A binder to this site on the C_GCAxxG_C_C family protein from Bacillota had to satisfy several kinds of chemistry at once. The surface, made up of loops and parts of helices, placed positively charged side chains among nonpolar groups and exposed backbone, and any polar group covered by a binder would need a partner in place of water. All structures and binding effects described here were computed, and none was measured.

The target sequence was: MKGNKELAVKKFKQGYNCCQAVACAYCEELGVKEEDVFRLTEGFGLGMGGLRDTCGAVTGMFLVISLANSAGDMEHPLKTKMDTYARFREAARKFTEKNGSIYCRDLKNMDGPQPLICCTQCVEDAAALIDEMEFGQES

The starting design, a helical minibinder of 67 residues, was: GLSREELLEYLRMIFDEFEDDLMEGYKEPNEEFKKFLKKIINSLEVKDKEVFYEAYKEVAEEWKKRR

Predicted structure:
Amino acid sequence: MKGNKELAVKKFKQGYNCCQAVACAYCEELGVKEEDVFRLTEGFGLGMGGLRDTCGAVTGMFLVISLANSAGDMEHPLKTKMDTYARFREAARKFTEKNGSIYCRDLKNMDGPQPLICCTQCVEDAAALIDEMEFGQES
Amino acid sequence: GLSREELLEYLRMIFDEFEDDLMEGYKEPNEEFKKFLKKIINSLEVKDKEVFYEAYKEVAEEWKKRR
Repeated sequence: MKGNKELAVKKFKQGYNCCQAVACAYCEELGVKEEDVFRLTEGFGLGMGGLRDTCGAVTGMFLVISLANSAGDMEHPLKTKMDTYARFREAARKFTEKNGSIYCRDLKNMDGPQPLICCTQCVEDAAALIDEMEFGQES
Repeated sequence: GLSREELLEYLRMIFDEFEDDLMEGYKEPNEEFKKFLKKIINSLEVKDKEVFYEAYKEVAEEWKKRR
């Protein structure tokens, strides 16, 4: 997946929240309607509606990983579930190694004079991690 | 139209989500913030601009004190 980092940042600067920006940047490539993803992700900004929990860029990345990796097999709901979970954990591990946390409360550093990392960089880092992944393994 | 309290909450969200690009040194709104506000006024269908700008000034002072 290519060029989506710049698109994600563009969307964020247009007023999408971090989750919307990351997730919506991949809609064309994933063959999903951006309007649906925009609506689905609307509540995830500021660590899920302001709760300061998981960073919106990270939850947007998780949504993309799910959409890209899941077989979507409602007849066999366990088919890809454990692999999708493992991809979440690996992506979160890499994001944490670079940025110190996946949580809005830590990254925004509200007790200090500035964030530990800016939200634009979180969006970029989430998109970069998505782009590192290979989904639907080439046969 | 949004009430004054609803405008305060919305402006707090905007300051929070977009401070990287819209705040000078994370303390003072920059000129890009003012451009962004025009888009927001239209999106929110703000009927009383004086109430909106008073809410904006209040939140800007809150943010300056926080950071």

Each candidate was made from, and compared with, the working design, the best sequence up to that point. Residues belong to the binder unless assigned to the target.

## Candidate 1: F18V

F18V shrank a loop residue that lay against target F12, G15 and Y16. The binder was predicted to bind less readily. No reliable pose emerged, but valine probably could not span the surface covered by the ring.

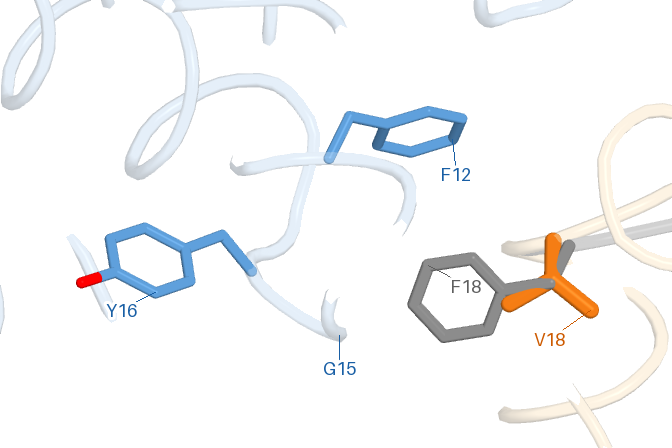
F18V is shown beside target F12, G15 and Y16, with the old side chain gray, the new one orange and target residues blue. The close-ups each come from a single predicted structure, whose polar contacts are dashed; a bond that most other predictions lack is treated as absent in the text.

## Candidate 2: E17R

E17R reversed the charge of a first-helix residue touching target N17 and L46. It was predicted to disfavor complex formation. The complex could not be modelled with confidence; arginine may have been unsuitable in length or charge.

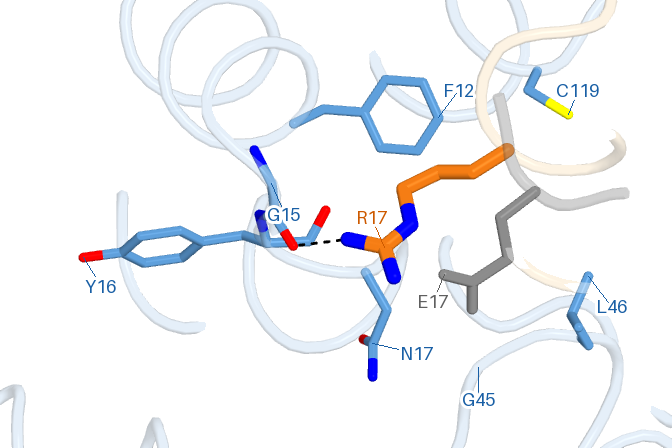
E17R is shown near target N17, G45 and L46.

## Candidate 3: E17D and E19D

E17D shortened that same glutamate, and E19D shortened a second-helix residue salt-bridged to target K108. This sequence was expected to bind more loosely. Its placement was uncertain. Since both charges were preserved, reach may have mattered, though neither change could be blamed alone.

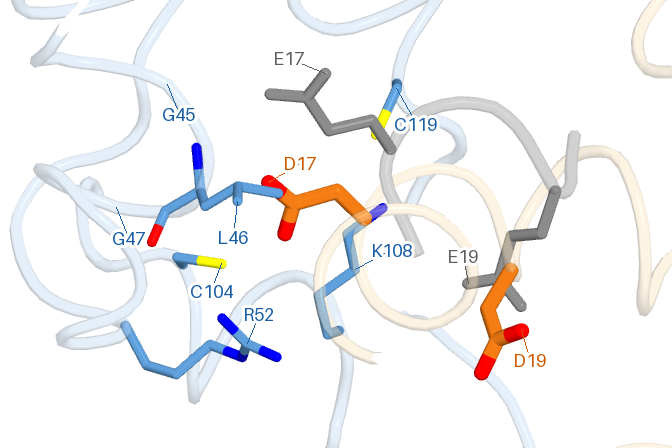
E17D and E19D are shown near target L46, R52 and K108.

## Candidate 4: D16N

D16N neutralized a first-helix residue that touched target L46, formed salt bridges with target R52 and K108, and made a backbone hydrogen bond to the latter. The computed effect on affinity was detrimental. No dependable pose resulted, but asparagine's similar size pointed to the lost charge as the cause.

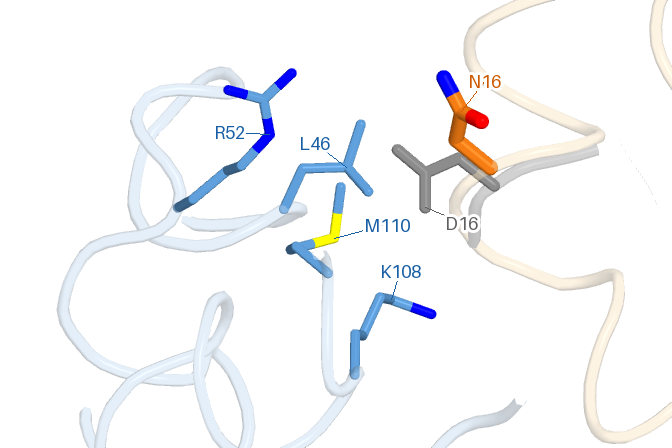
D16N is shown with target L46, R52 and K108.

## Candidate 5: E19G and R66W

E19G removed a salt bridge to target K108, while R66W replaced a fourth-helix residue resting on target M110. Carrying both, the binder was predicted to bind much like the working design, which was retained. G19 made no lasting contact, and W66 only grazed target G112. Target K108 also lost its bridge to D16 but gained one to D20, perhaps in compensation.

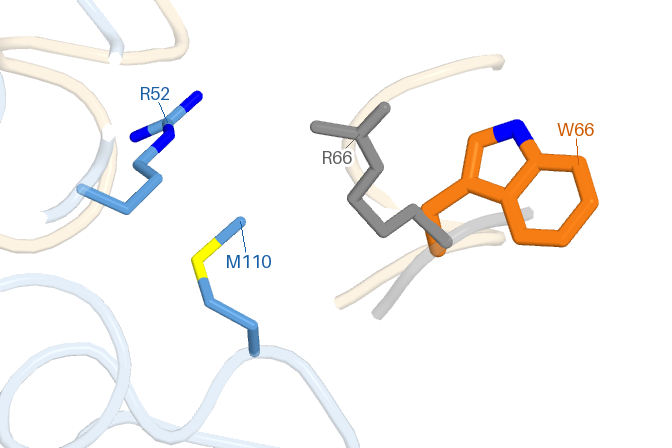
R66W is shown with target R52 and M110.

## Candidate 6: D20A and F36L

D20A trimmed a second-helix residue that touched target C118 and C119 and hydrogen-bonded to the backbone of target C119 and T120. F36L replaced a third-helix ring lying on target G15. Their modelled effect on binding was about neutral, and neither was kept. A20 still met target C118, while L36 made only glancing contacts. A new salt bridge from E32 to target K13 may have offset the losses.

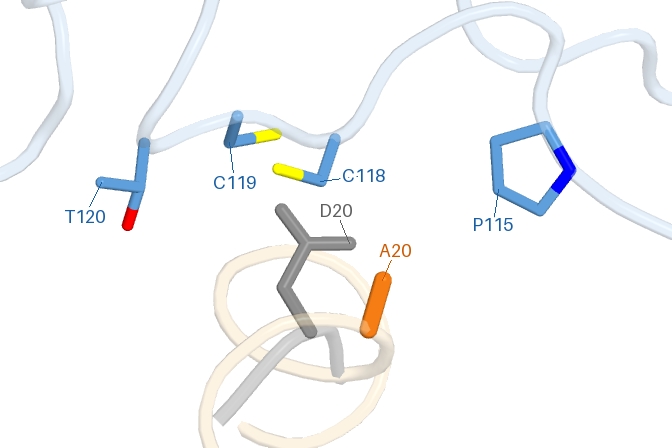
D20A is shown with target C118, C119 and T120.

## Candidate 7: D20Q

D20Q put a longer, neutral side chain against the same target stretch, C118 to T120. The binder was now predicted to bind more readily and became the working design. Q20 retained only the contact with target C118, but D21 gained a salt bridge to target K13, which F36 also reached. The benefit may therefore have been indirect.

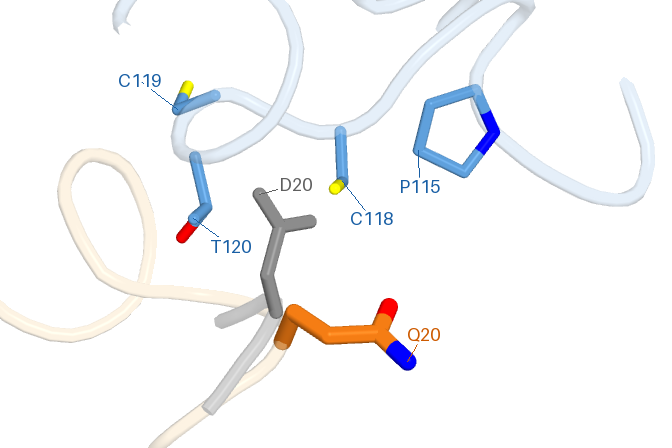
D20Q is shown with target C118, C119 and T120.

## Candidate 8: F18Y

F18Y added a hydroxyl to the ring covering target F12, G15 and Y16. It was expected to leave complex formation largely unaffected and was not adopted. Y18 hydrogen-bonded to the backbone of target G15 and Y16, possibly just repaying the cost of taking its hydroxyl out of water.

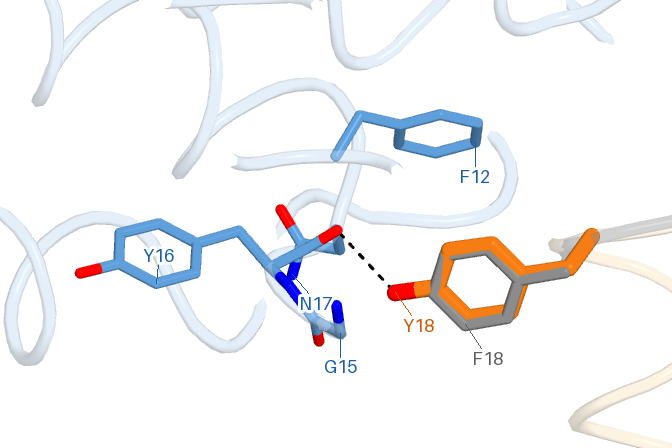
F18Y is shown with target F12, G15, Y16 and N17.

## Candidate 9: D16W and R66W

D16W replaced the aspartate bridging target R52 and K108, and R66W the arginine on target M110. This sequence was predicted to bind far more loosely and gave no trustworthy pose. R66W had been tolerated alongside E19G, so bulk and lost charge at position 16 were the likelier cause, although D16W was not tested alone.

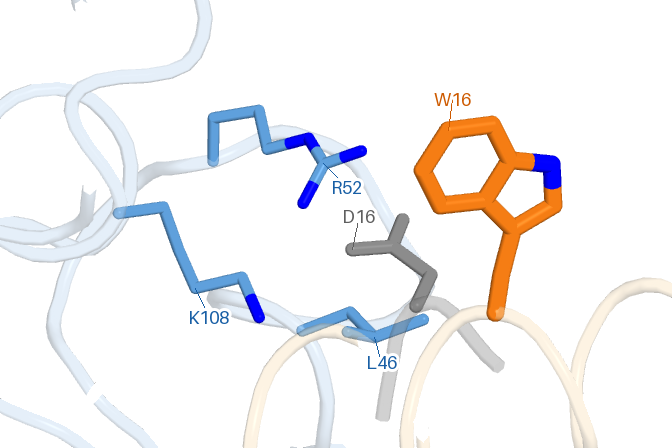
D16W, laid onto the earlier design's pose, is shown with target L46, R52 and K108.

## Candidate 10: R66D

R66D substituted a short acid for the arginine lying against target M110. The predicted effect on affinity was detrimental. D66 merely brushed target P113, E19 lost its salt bridge, and R67 lost a hydrogen bond to target G112. Aspartate was probably too short and polar to cover the methionine.

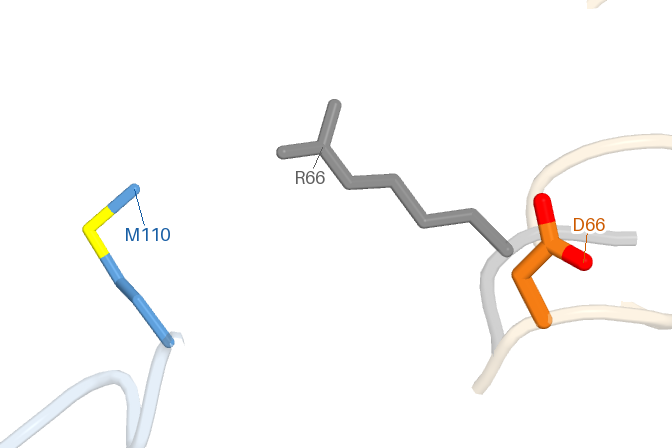
R66D is shown with target M110.

## Candidate 11: K39I

K39I altered a third-helix lysine that scarcely reached target Q14. Carrying it, the binder was predicted to bind better than the working design, and the change was kept alongside D20Q. I39 settled against target Q14, suggesting that a compact, branched hydrocarbon fitted there better than a flexible, charged chain.

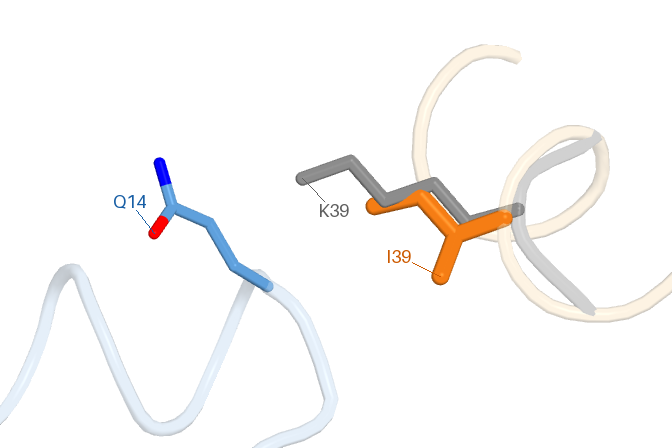
K39I is shown with target Q14.

## Candidate 12: I39Y

I39Y exchanged the isoleucine on target Q14 for an aromatic residue. Its computed effect on binding was unfavorable. Y39 only skimmed target Q14 and G15, and R66 left target M110. Shape apparently counted for more than size here.

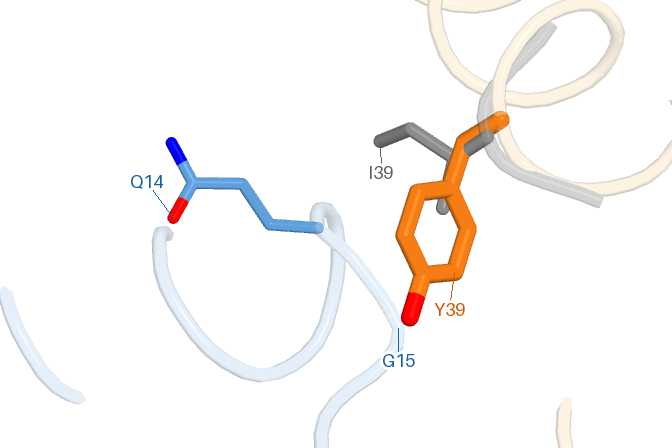
I39Y is shown with target Q14 and G15.

## Candidate 13: Q20D and D21I

Q20D restored aspartate beside target C118, and D21I replaced the adjacent second-helix residue, salt-bridged to target K13. The binder was expected to bind more readily, and both changes were carried forward. D20 still touched target C118 and hydrogen-bonded to target T120, including its backbone. I21 lay against target F12 and K13, the latter also met by E32. Nonpolar contact with the ring and the lysine's carbon chain plausibly helped, but the two changes were not separated.

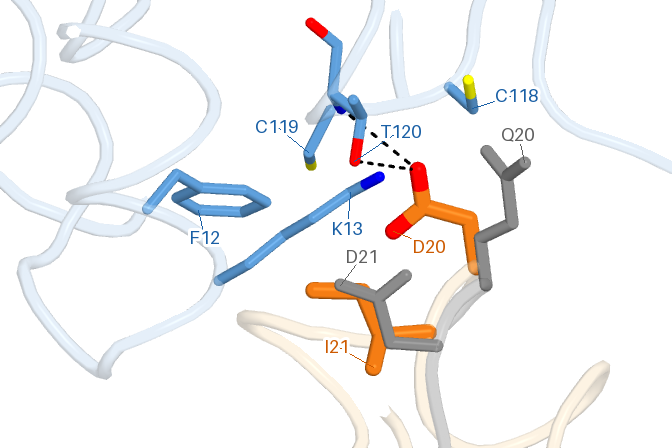
Q20D and D21I are shown with target F12, K13, C118 and T120.

## Candidate 14: E17L and E19Y

E17L replaced the glutamate against target N17 and L46, and E19Y the one paired with target K108. Together they were predicted to disfavor complex formation strongly. L17 kept only target L46, Y19 found no stable partner, and W63 and R66 came away from target M110. Removing two acids near a basic patch may have loosened the surrounding interface.

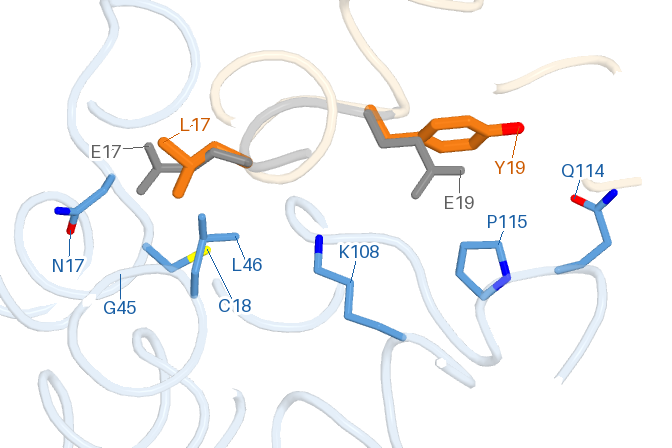
E17L and E19Y are shown with target N17, L46 and K108.

## Candidate 15: I21L

I21L moved the branch point of the side chain touching target F12 and K13. The sequence bound with essentially unchanged tightness in the prediction, and I21 stayed. L21 made the same contacts, suggesting that either aliphatic shape sufficed.

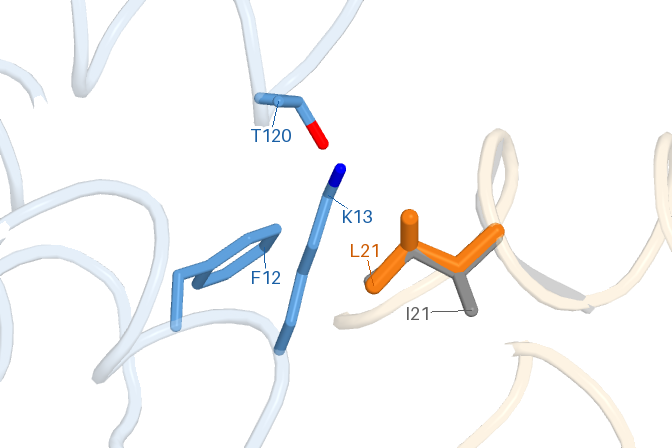
I21L is shown with target F12 and K13.

## Candidate 16: R67K

R67K changed the terminal arginine, which hydrogen-bonded to the backbone of target K108, N109 and G112 and lay against target M110 and P113 to P115. The expected effect on affinity was severely detrimental. K67 hardly reached target P113, and E19, W63 and R66 lost their contacts. Lysine kept the charge but presumably could not replace the flat guanidinium group, which can donate hydrogen bonds to several carbonyls across a loop.

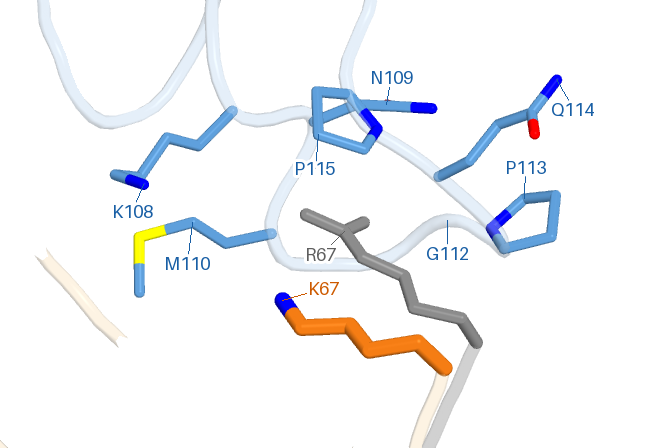
R67K is shown with target K108, N109, M110, G112 and P113.

## Candidate 17: M13S

M13S shortened a first-helix residue in marginal contact with target L46. With it, the binder was predicted to bind like the working design, which was retained. S13 was equally peripheral, so this position probably contributed little.

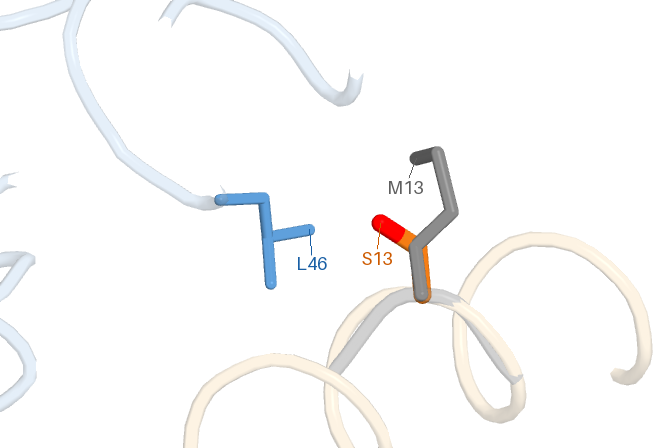
M13S is shown with target L46.

## Candidate 18: E17Y

E17Y placed a ring where glutamate met target N17 and L46. Its modelled effect on binding was strongly detrimental. Without a credible pose the cause remained uncertain, but the substitutions here collectively suggested a need for both glutamate's shape and its charge.

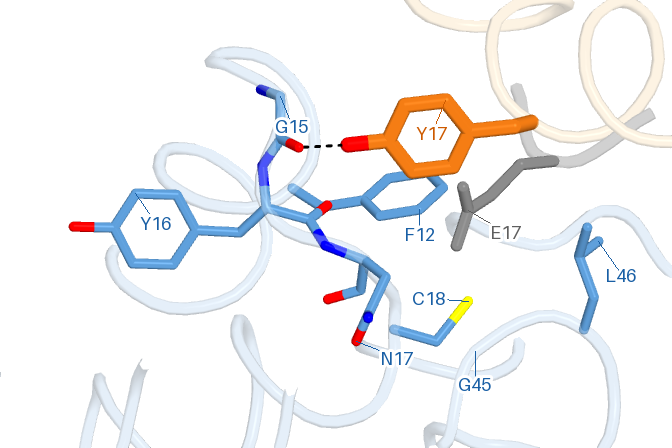
E17Y is shown near target N17, G45 and L46.

## Candidate 19: F18Y and E19G

F18Y modified the ring on target F12, G15 and Y16, while E19G removed a salt bridge to target K108. The binder was predicted to bind far less readily. Y18 kept the ring contacts and hydrogen-bonded to the backbone of target G15 to N17, but G19 had no steady partner. W63 and R66 left target M110, and R67 lost its hydrogen bond to target K108. Each change had been tolerated in another background; here, a flexible glycine beside a newly anchored ring may have shifted the binder.

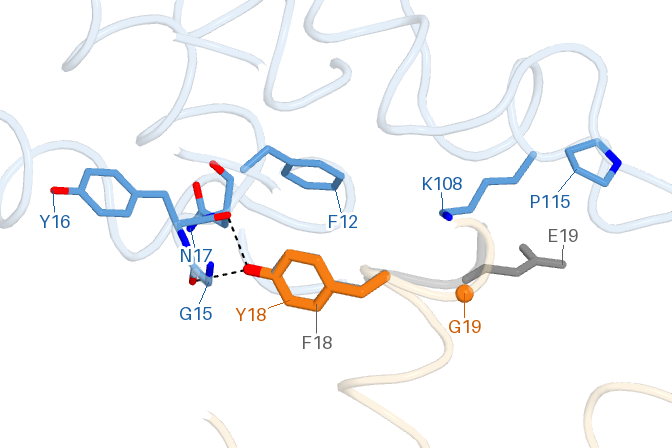
F18Y and E19G are shown with target F12, G15, Y16 and K108.

## The final design and the target's preferences

Candidate 13 was the best overall, with a confidently modelled interface and far better predicted binding than the start. Because position 20 had returned to aspartate, it differed from the start only by D21I and K39I.

Its sequence was: GLSREELLEYLRMIFDEFEDILMEGYKEPNEEFKKFLKIIINSLEVKDKEVFYEAYKEVAEEWKKRR

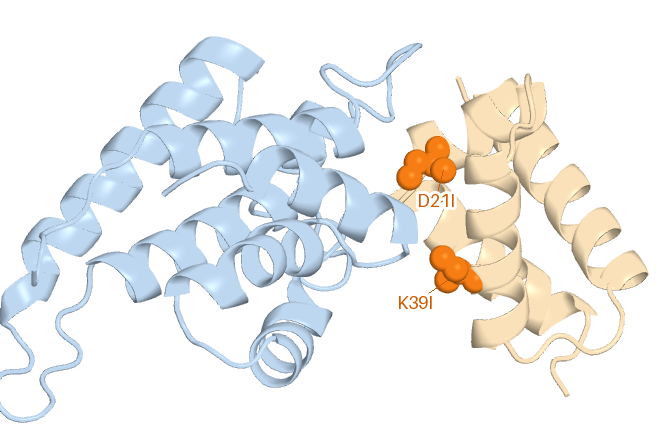
The final complex is shown with the target pale blue, the binder pale orange and the side chains that differ from the start as orange spheres.

The predictions favored a binder with an acidic segment built around an aromatic ring: D16 paired with target R52 and K108, E17 against target N17 and L46, F18 over target F12, G15 and Y16, and E19 paired with target K108. They also favored arginine at position 67 to grip the target's loop backbone, with W63 and R66 covering target M110. Branched nonpolar side chains suited position 21, against target F12 and K13, and position 39, against target Q14. Position 20 accepted aspartate or glutamine, depending on context, and position 13 tolerated a small residue.

The same predictions argued against neutralizing D16, replacing E17, shrinking F18, or introducing tyrosine at 39, aspartate at 66 or lysine at 67. They also cautioned against combining F18Y with E19G, since tolerance in one background did not carry over to another.